A helical protein surface that mixes exposed nonpolar side chains with charged ones sets a binder two tasks: it must cover the nonpolar groups without leaving buried polar groups short of partners. Here the surface belongs to the UPF0147 protein QT00_C0002G0402, and the binder is a nanobody. All structures and all effects on binding described here come from prediction, with none measured at the bench.

Target sequence: MCMQLVNNMEMDEINRLLDEINEDRTVPRNIRNLVQEAKNNLNGKQELPVRINSAISILDEVSNDSNIPIYSRTQIWNIVSMLEVMNERAKV

Starting nanobody: DVQLVESGGGLVQPGGSLRLSCAASESIFRNYAMAWYRQGPGEQRELVAVIFISGTPKYADSVKGRFTISRDNAKNMVYLLMSNLRPEDTAVYYCNRLLGGPWGQGTQVTVSS

The two are predicted to dock like this:
Amino acid sequence: MCMQLVNNMEMDEINRLLDEINEDRTVPRNIRNLVQEAKNNLNGKQELPVRINSAISILDEVSNDSNIPIYSRTQIWNIVSMLEVMNERAKV
Amino acid sequence: DVQLVESGGGLVQPGGSLRLSCAASESIFRNYAMAWYRQGPGEQRELVAVIFISGTPKYADSVKGRFTISRDNAKNMVYLLMSNLRPEDTAVYYCNRLLGGPWGQGTQVTVSS
Repeated sequence: MCMQLVNNMEMDEINRLLDEINEDRTVPRNIRNLVQEAKNNLNGKQELPVRINSAISILDEVSNDSNIPIYSRTQIWNIVSMLEVMNERAKV
Repeated sequence: DVQLVESGGGLVQPGGSLRLSCAASESIFRNYAMAWYRQGPGEQRELVAVIFISGTPKYADSVKGRFTISRDNAKNMVYLLMSNLRPEDTAVYYCNRLLGGPWGQGTQVTVSS
């Protein structure tokens, strides 16, 4: 019931945060491309847990890139945390 | 209503070790990535380490290889094991959710010979 509405709202917020990184011209292009790939997977056709885990995998890889600005790394870690919460909520 | 209590700080010689503890209320702890921050004299508060709900840790470059963050979800505890401490690690250490919130008192770590 309310679970679907909560997931949709959180997904919209996550997508907005991902777009913020993609639009930040201080973030290297290769990193922005990977963030876009994570967003594409997150919004794809697979089951929600598969989409979430695929996005987390890509974003974790991005966060380890030595070229990422510190503030962007922290924001990516925040997005991963939001995705983990959504994933844990589905298990209950 | 106490939400975050840091402890375990103290005076230690360079090269020494300390283990910091953070007791958090369930409402702060459950469903959140937890983090340690520090603020040195005259410095801004900086992120030191993160521990995700999954137990996956991440570290600031300055402490990687020397510090270990962990969490005990059953006890709502977060820990920071600090090894090979240096004078530049001198700071007040704070725990919080990754996104922040109200701050606790922190725990002072002083690394001095």

Residues are numbered sequentially along each chain, not by an antibody scheme. In the starting model, the nanobody's CDR2 and CDR3 loops and nearby framework gather around the target's Trp77. Each round alters the running best, initially this starting design, and is judged against it.

Round 1 makes Ile53Gln/Leu98Tyr. In CDR2, Ile53 lies against target Val85 and hydrogen-bonds through its backbone to Glu84; in CDR3, Leu98 rests on target Trp77 and Asn78. The variant is far less likely to bind, by the model. It has no reliable placement on the target, and this round cannot apportion the loss between the changes.

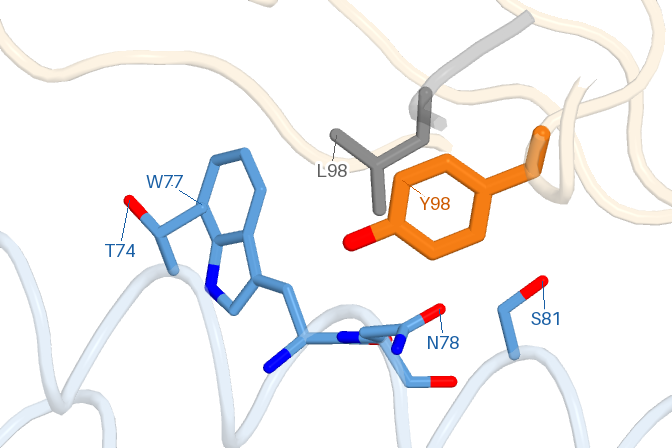
Leu98Tyr beside target Thr74, Trp77, Asn78 and Ser81, with the old side chain gray, the new one orange and target residues blue. Each close-up shows one of several predicted models, with close polar atoms joined by dashes; some don't hold up in repeat predictions, and the text doesn't count them.

Round 2 tries Phe52Tyr in CDR2, where the ring contacts target Trp77, Val80, Ser81 and Glu84. The change is computed to be unfavorable, and the pose becomes uncertain. Tyrosine adds only a hydroxyl, which may lack room or a partner in this partly nonpolar patch.

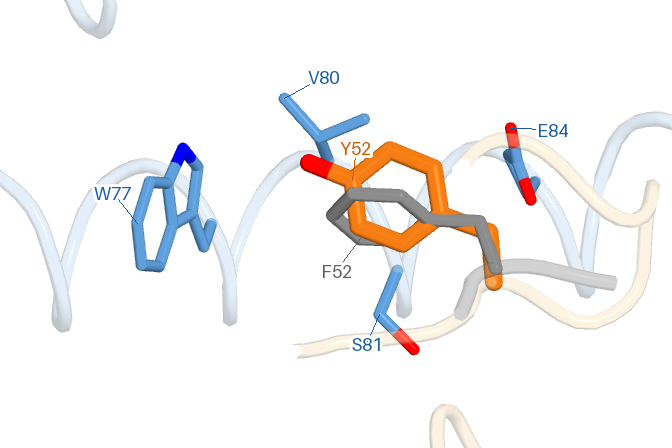
Phe52Tyr with target Trp77, Val80, Ser81 and Glu84.

Round 3 introduces Ala33Leu in CDR1, where alanine just grazes target Ser81. By the model, this variant is less likely to bind. No dependable pose emerges; perhaps the space that holds a methyl group cannot take leucine.

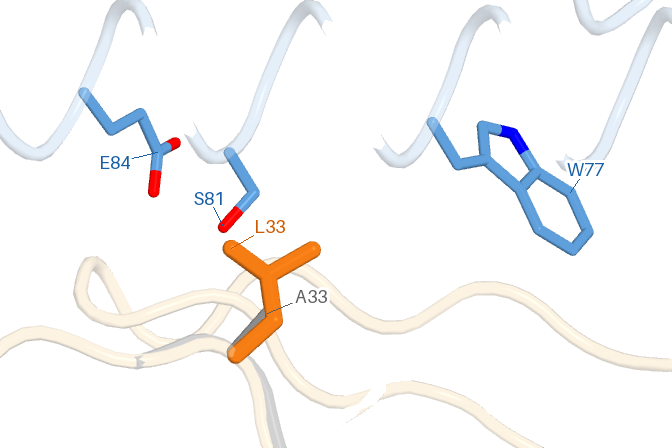
Ala33Leu, overlaid on the earlier pose, near target Trp77, Ser81 and Glu84.

Round 4 combines Asn31Leu/Tyr59Trp. Asn31 in CDR1 brushes target Val85, and Tyr59 in CDR2 brushes target Trp77. The pair is computed to be favorable and enters the running best. Leu31 lightly touches Val85 and now Glu88, while Trp59 stays at the fringe of Trp77. Such faint contacts do not explain the gain or show which change supplies it.

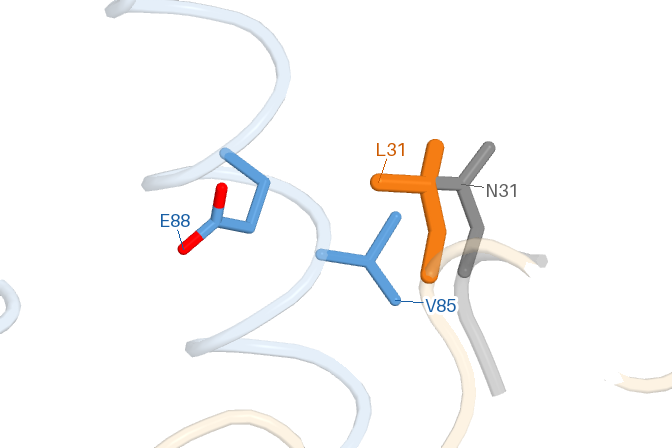
Asn31Leu near target Val85 and Glu88.

Round 5 tests Phe52Tyr/Lys58His. Phe52 occupies the patch beside target Trp77, while Lys58 in CDR2 forms a salt bridge with target Asp60, hydrogen-bonds to Asn64 and lies along Trp77. The result is computed to be strongly unfavorable, with no trustworthy pose. Histidine, shorter and mostly neutral, probably cannot keep the salt bridge, though the tyrosine is also suspect.

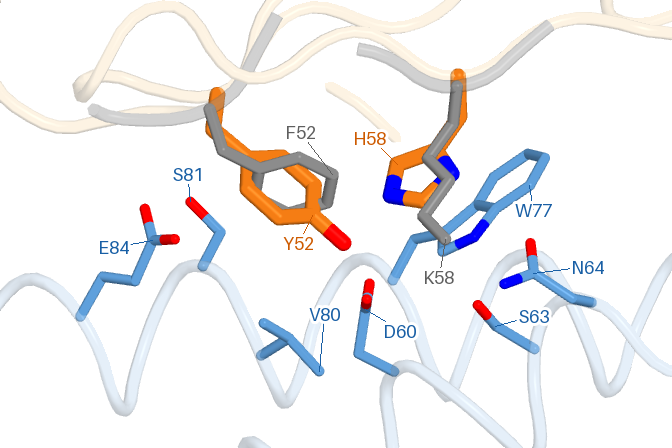
Phe52Tyr/Lys58His with target Asp60, Asn64, Trp77 and Glu84.

In round 6, Lys58Ile/Leu98Arg replaces the partner of target Asp60 and Asn64 along with the leucine against target Trp77 and Asn78. The model finds this variant much less likely to bind and cannot place it securely. Isoleucine cannot pair with an acid, and arginine brings charge to a position next to an indole ring; either could be costly.

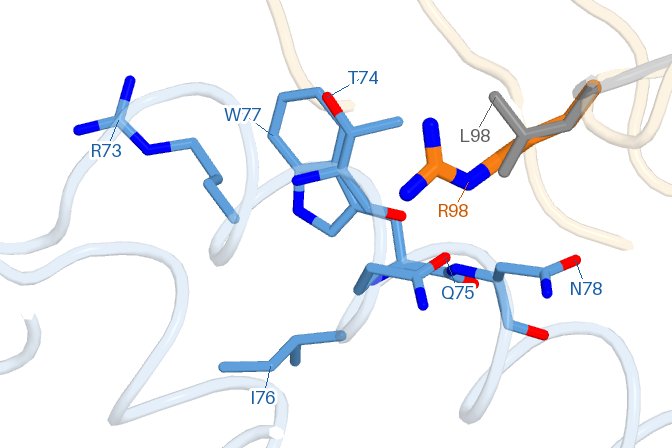
Leu98Arg, overlaid on the earlier pose, near target Arg73, Thr74, Trp77 and Asn78.

Round 7 returns to Phe52Tyr alone, now in the design carrying Leu31 and Trp59. The phenylalanine still meets target Trp77, Val80, Ser81 and Glu84. This time the change is computed to be strongly unfavorable. The pose is again unresolved, suggesting that the hydroxyl is unwelcome in both backgrounds.

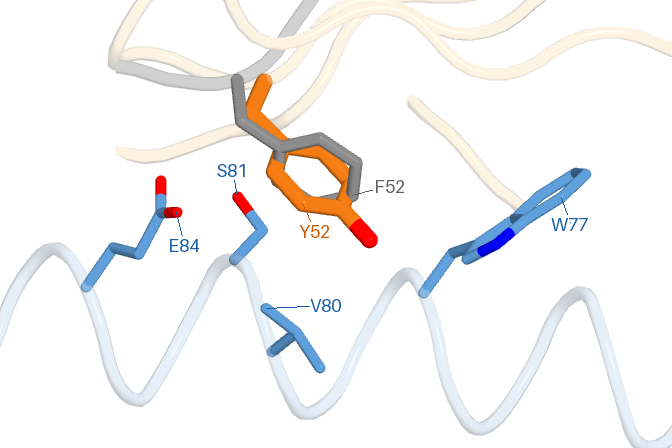
Phe52Tyr among target Trp77, Val80, Ser81 and Glu84.

Round 8 makes Leu31Phe, where leucine skims target Val85 and Glu88. The variant is less likely to bind, by the model. Phe31 keeps a faint contact with Val85 but loses Glu88, so a flat ring may fit this edge less well than a branched aliphatic chain.

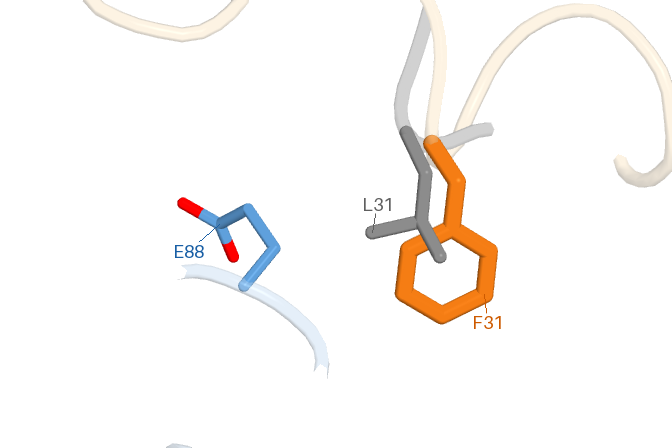
Leu31Phe near target Glu88.

Round 9 takes Ile53Gln on its own. In the running best, Ile53 leans against target Glu84 and Glu88 while its backbone hydrogen-bonds to Glu84. The change is computed to be highly unfavorable and leaves the binder without a settled position. Glutamine could make the same backbone bond, so the loss probably lies in the side chain: isoleucine may cover the glutamates' methylene groups better, or steady the loop.

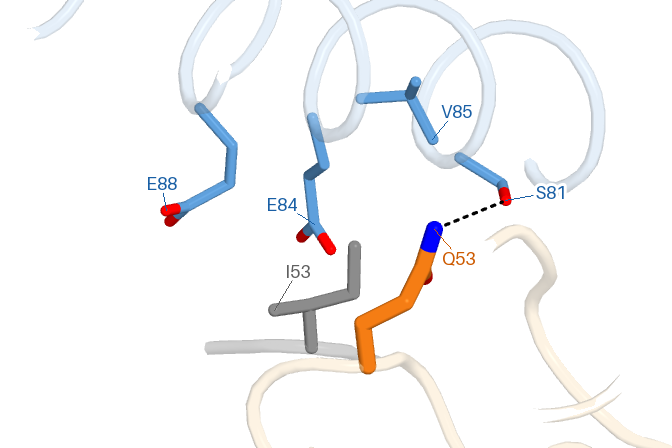
Ile53Gln with target Ser81, Glu84, Val85 and Glu88.

Round 10 applies Phe52Leu/Lys58Asn, altering both CDR2 residues that touch target Trp77, with Lys58 also bridging to target Asp60. By the model, the variant is far less likely to bind, and no credible complex results. Leucine gives up aromatic surface and asparagine gives up charge and reach, but their effects cannot be separated.

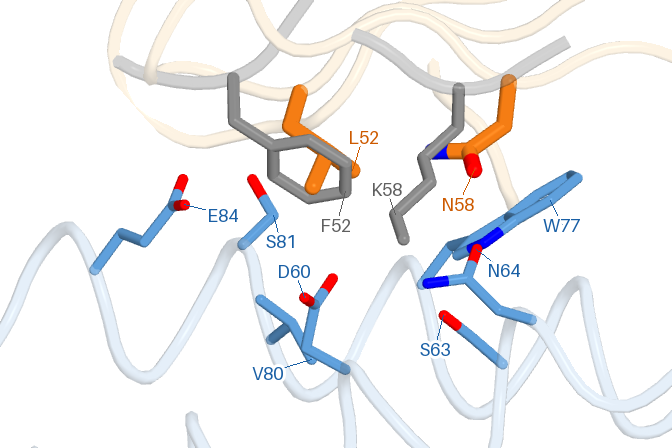
Phe52Leu/Lys58Asn with target Asp60, Asn64, Trp77 and Glu84.

Round 11 pairs Phe52Tyr/Ser54Gly. Phe52 spans the target surface from Trp77 to Glu84, and Ser54 in CDR2 hydrogen-bonds to that same glutamate. The combination is computed to be strongly unfavorable, again without a reliable pose. Glycine may loosen the loop, but Phe52Tyr alone suffices for a large predicted loss, so little is learned about position 54.

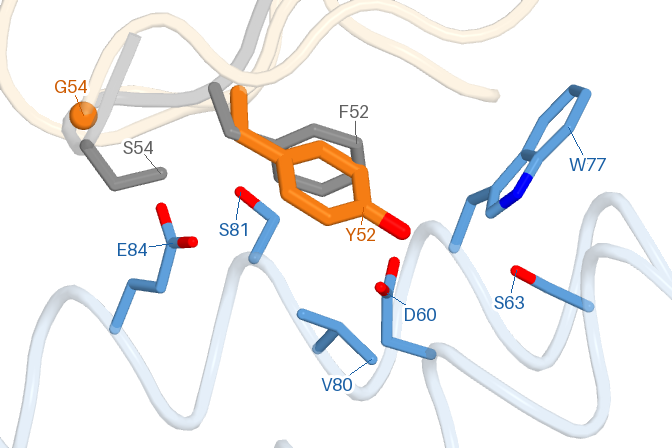
Phe52Tyr/Ser54Gly with target Trp77, Val80, Ser81 and Glu84.

Round 12 makes Leu98Tyr alone, replacing the leucine on target Trp77 and Asn78. The variant is more likely to bind, by the model, and becomes the running best. Tyr98 keeps those contacts, reaches target Ser81 and hydrogen-bonds to Asn78. Elsewhere, binder Lys58 gains a hydrogen bond to target Ser63, while binder Val50 draws away from Trp77 and Ser54 loses its bond to Glu84. Tyrosine plausibly suits this spot by offering a ring to the tryptophan and a polar group to the asparagine. In hindsight, Ile53Gln probably caused the loss in round 1.

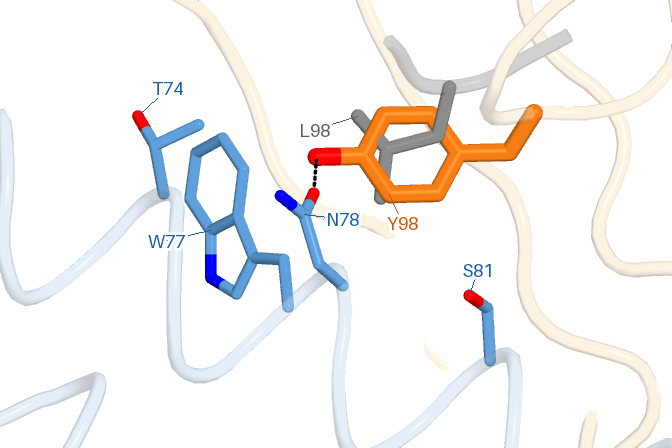
Leu98Tyr with target Thr74, Trp77, Asn78 and Ser81.

Round 13 tries Leu31Ile, at a leucine that now sits against target Glu88. The change is computed to be favorable and is carried forward. Ile31 meets the same glutamate, so the contacts offer no explanation; branching nearer the backbone may shape the loop better.

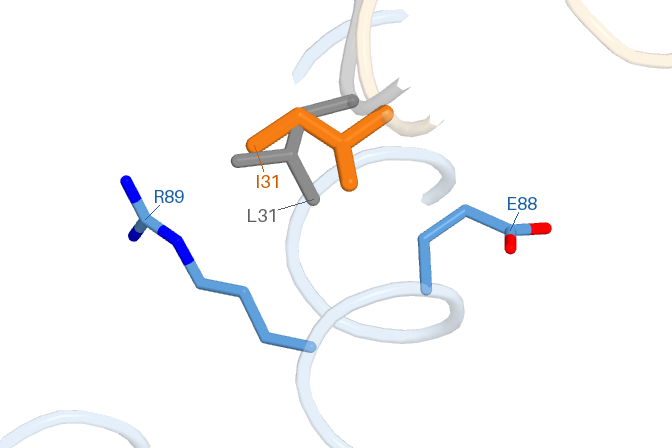
Leu31Ile near target Glu88 and Arg89.

Round 14 makes the reversion Tyr98Leu, removing the tyrosine that contacts target Trp77 and Ser81 and hydrogen-bonds to Asn78. The model rates this variant far less likely to bind. Leu98 touches target Thr74, Trp77 and Asn78 but lacks the hydrogen bond and the Ser81 contact. Binder Val50 and Ser54 recover their earlier contacts and Leu99 reaches Thr74, yet binder Ile31 and Ile53 lose target Glu88, and Tyr32 loses target Val85. Tyr98 thus seems to help seat the binder along the whole helix.

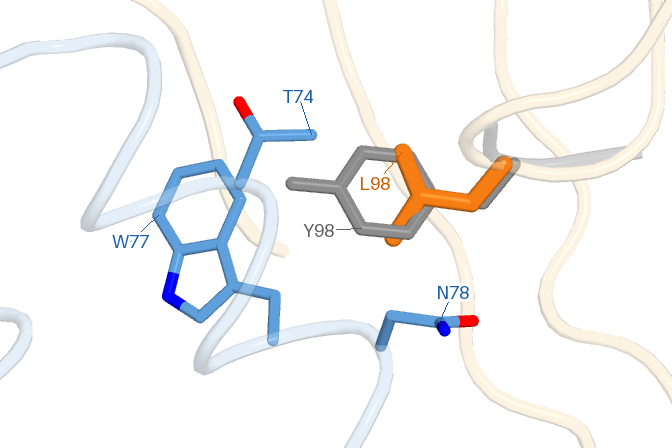
Tyr98Leu near target Thr74, Trp77 and Asn78, with the old binder overlaid on the new pose.

Round 15 introduces Tyr32Phe/Leu99Val. Tyr32 in CDR1 rests on target Val85, and Leu99 in CDR3 on target Asn78. Together the changes are computed to be very unfavorable. Phe32 retains Val85, but Val99 only grazes target Asn78, Ser81 and Met82, and binder Tyr98 loses its contact with Ser81. The shorter valine may loosen CDR3 packing, although the missing hydroxyl at position 32 could matter too.

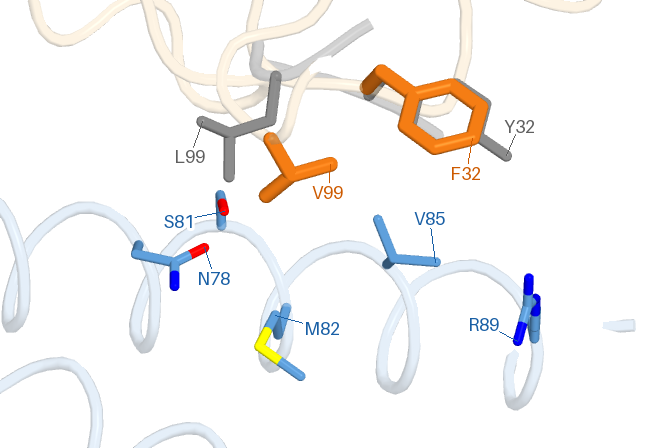
Tyr32Phe/Leu99Val with target Asn78, Ser81, Met82 and Val85.

Round 16 tests Val50Tyr in CDR2, where valine makes only glancing contact with target Trp77. By the model, the variant is much less likely to bind. It has no convincing pose, perhaps because a large ring crowds the side chains already surrounding the tryptophan.

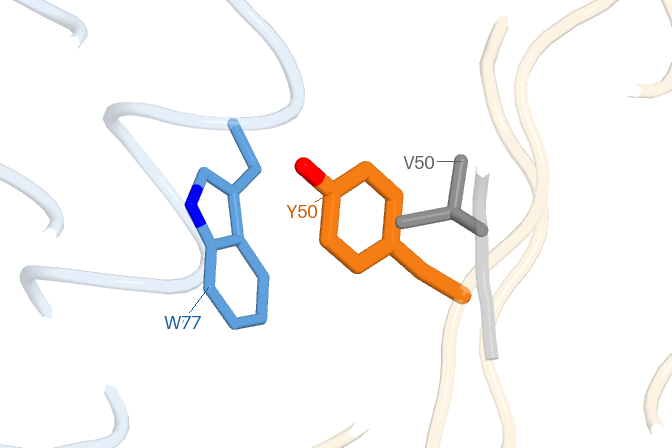
Val50Tyr beside target Trp77.

The best design overall is that of round 13, carrying Asn31Ile/Tyr59Trp/Leu98Tyr. It has a confidently predicted interface and is far more likely to bind than the start, by the model.

Final nanobody: DVQLVESGGGLVQPGGSLRLSCAASESIFRIYAMAWYRQGPGEQRELVAVIFISGTPKWADSVKGRFTISRDNAKNMVYLLMSNLRPEDTAVYYCNRYLGGPWGQGTQVTVSS

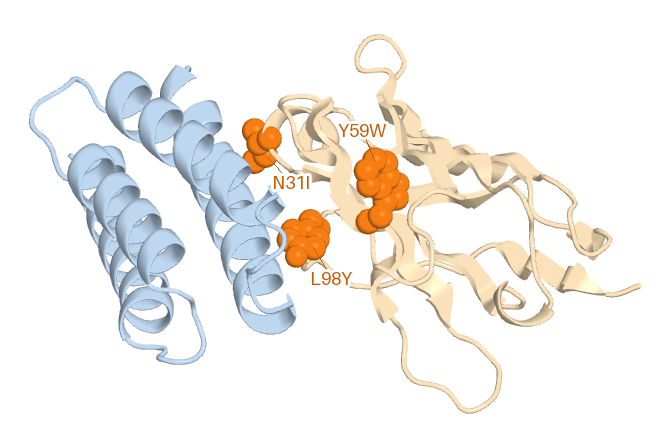
The final complex, with the target pale blue, the binder pale orange and the side chains that differ from the start as orange spheres.

The predictions favor a binder that surrounds target Trp77, here with Leu47, Phe52, Lys58 and Tyr98. Binder position 52 does best as phenylalanine, and position 98 as tyrosine, which also hydrogen-bonds to target Asn78. Toward target Glu84 and Glu88, the model prefers isoleucine at binder positions 31 and 53, with the backbones of 53 and 54 bonding to Glu84. Binder Tyr32 and Leu99 cover target Val85 and Asn78, and replacing them together is unfavorable.

Complementary charges complete the predicted interface. Binder Lys58 pairs with target Asp60 and bonds to Ser63 and Asn64, although it is never changed alone, and binder Asp61 pairs with target Arg73, although it is never varied. The predictions argue against a hydroxyl on the ring at 52, glutamine at 53, phenylalanine at 31 and added bulk at 33 or 50, where a light contact need not mean spare room.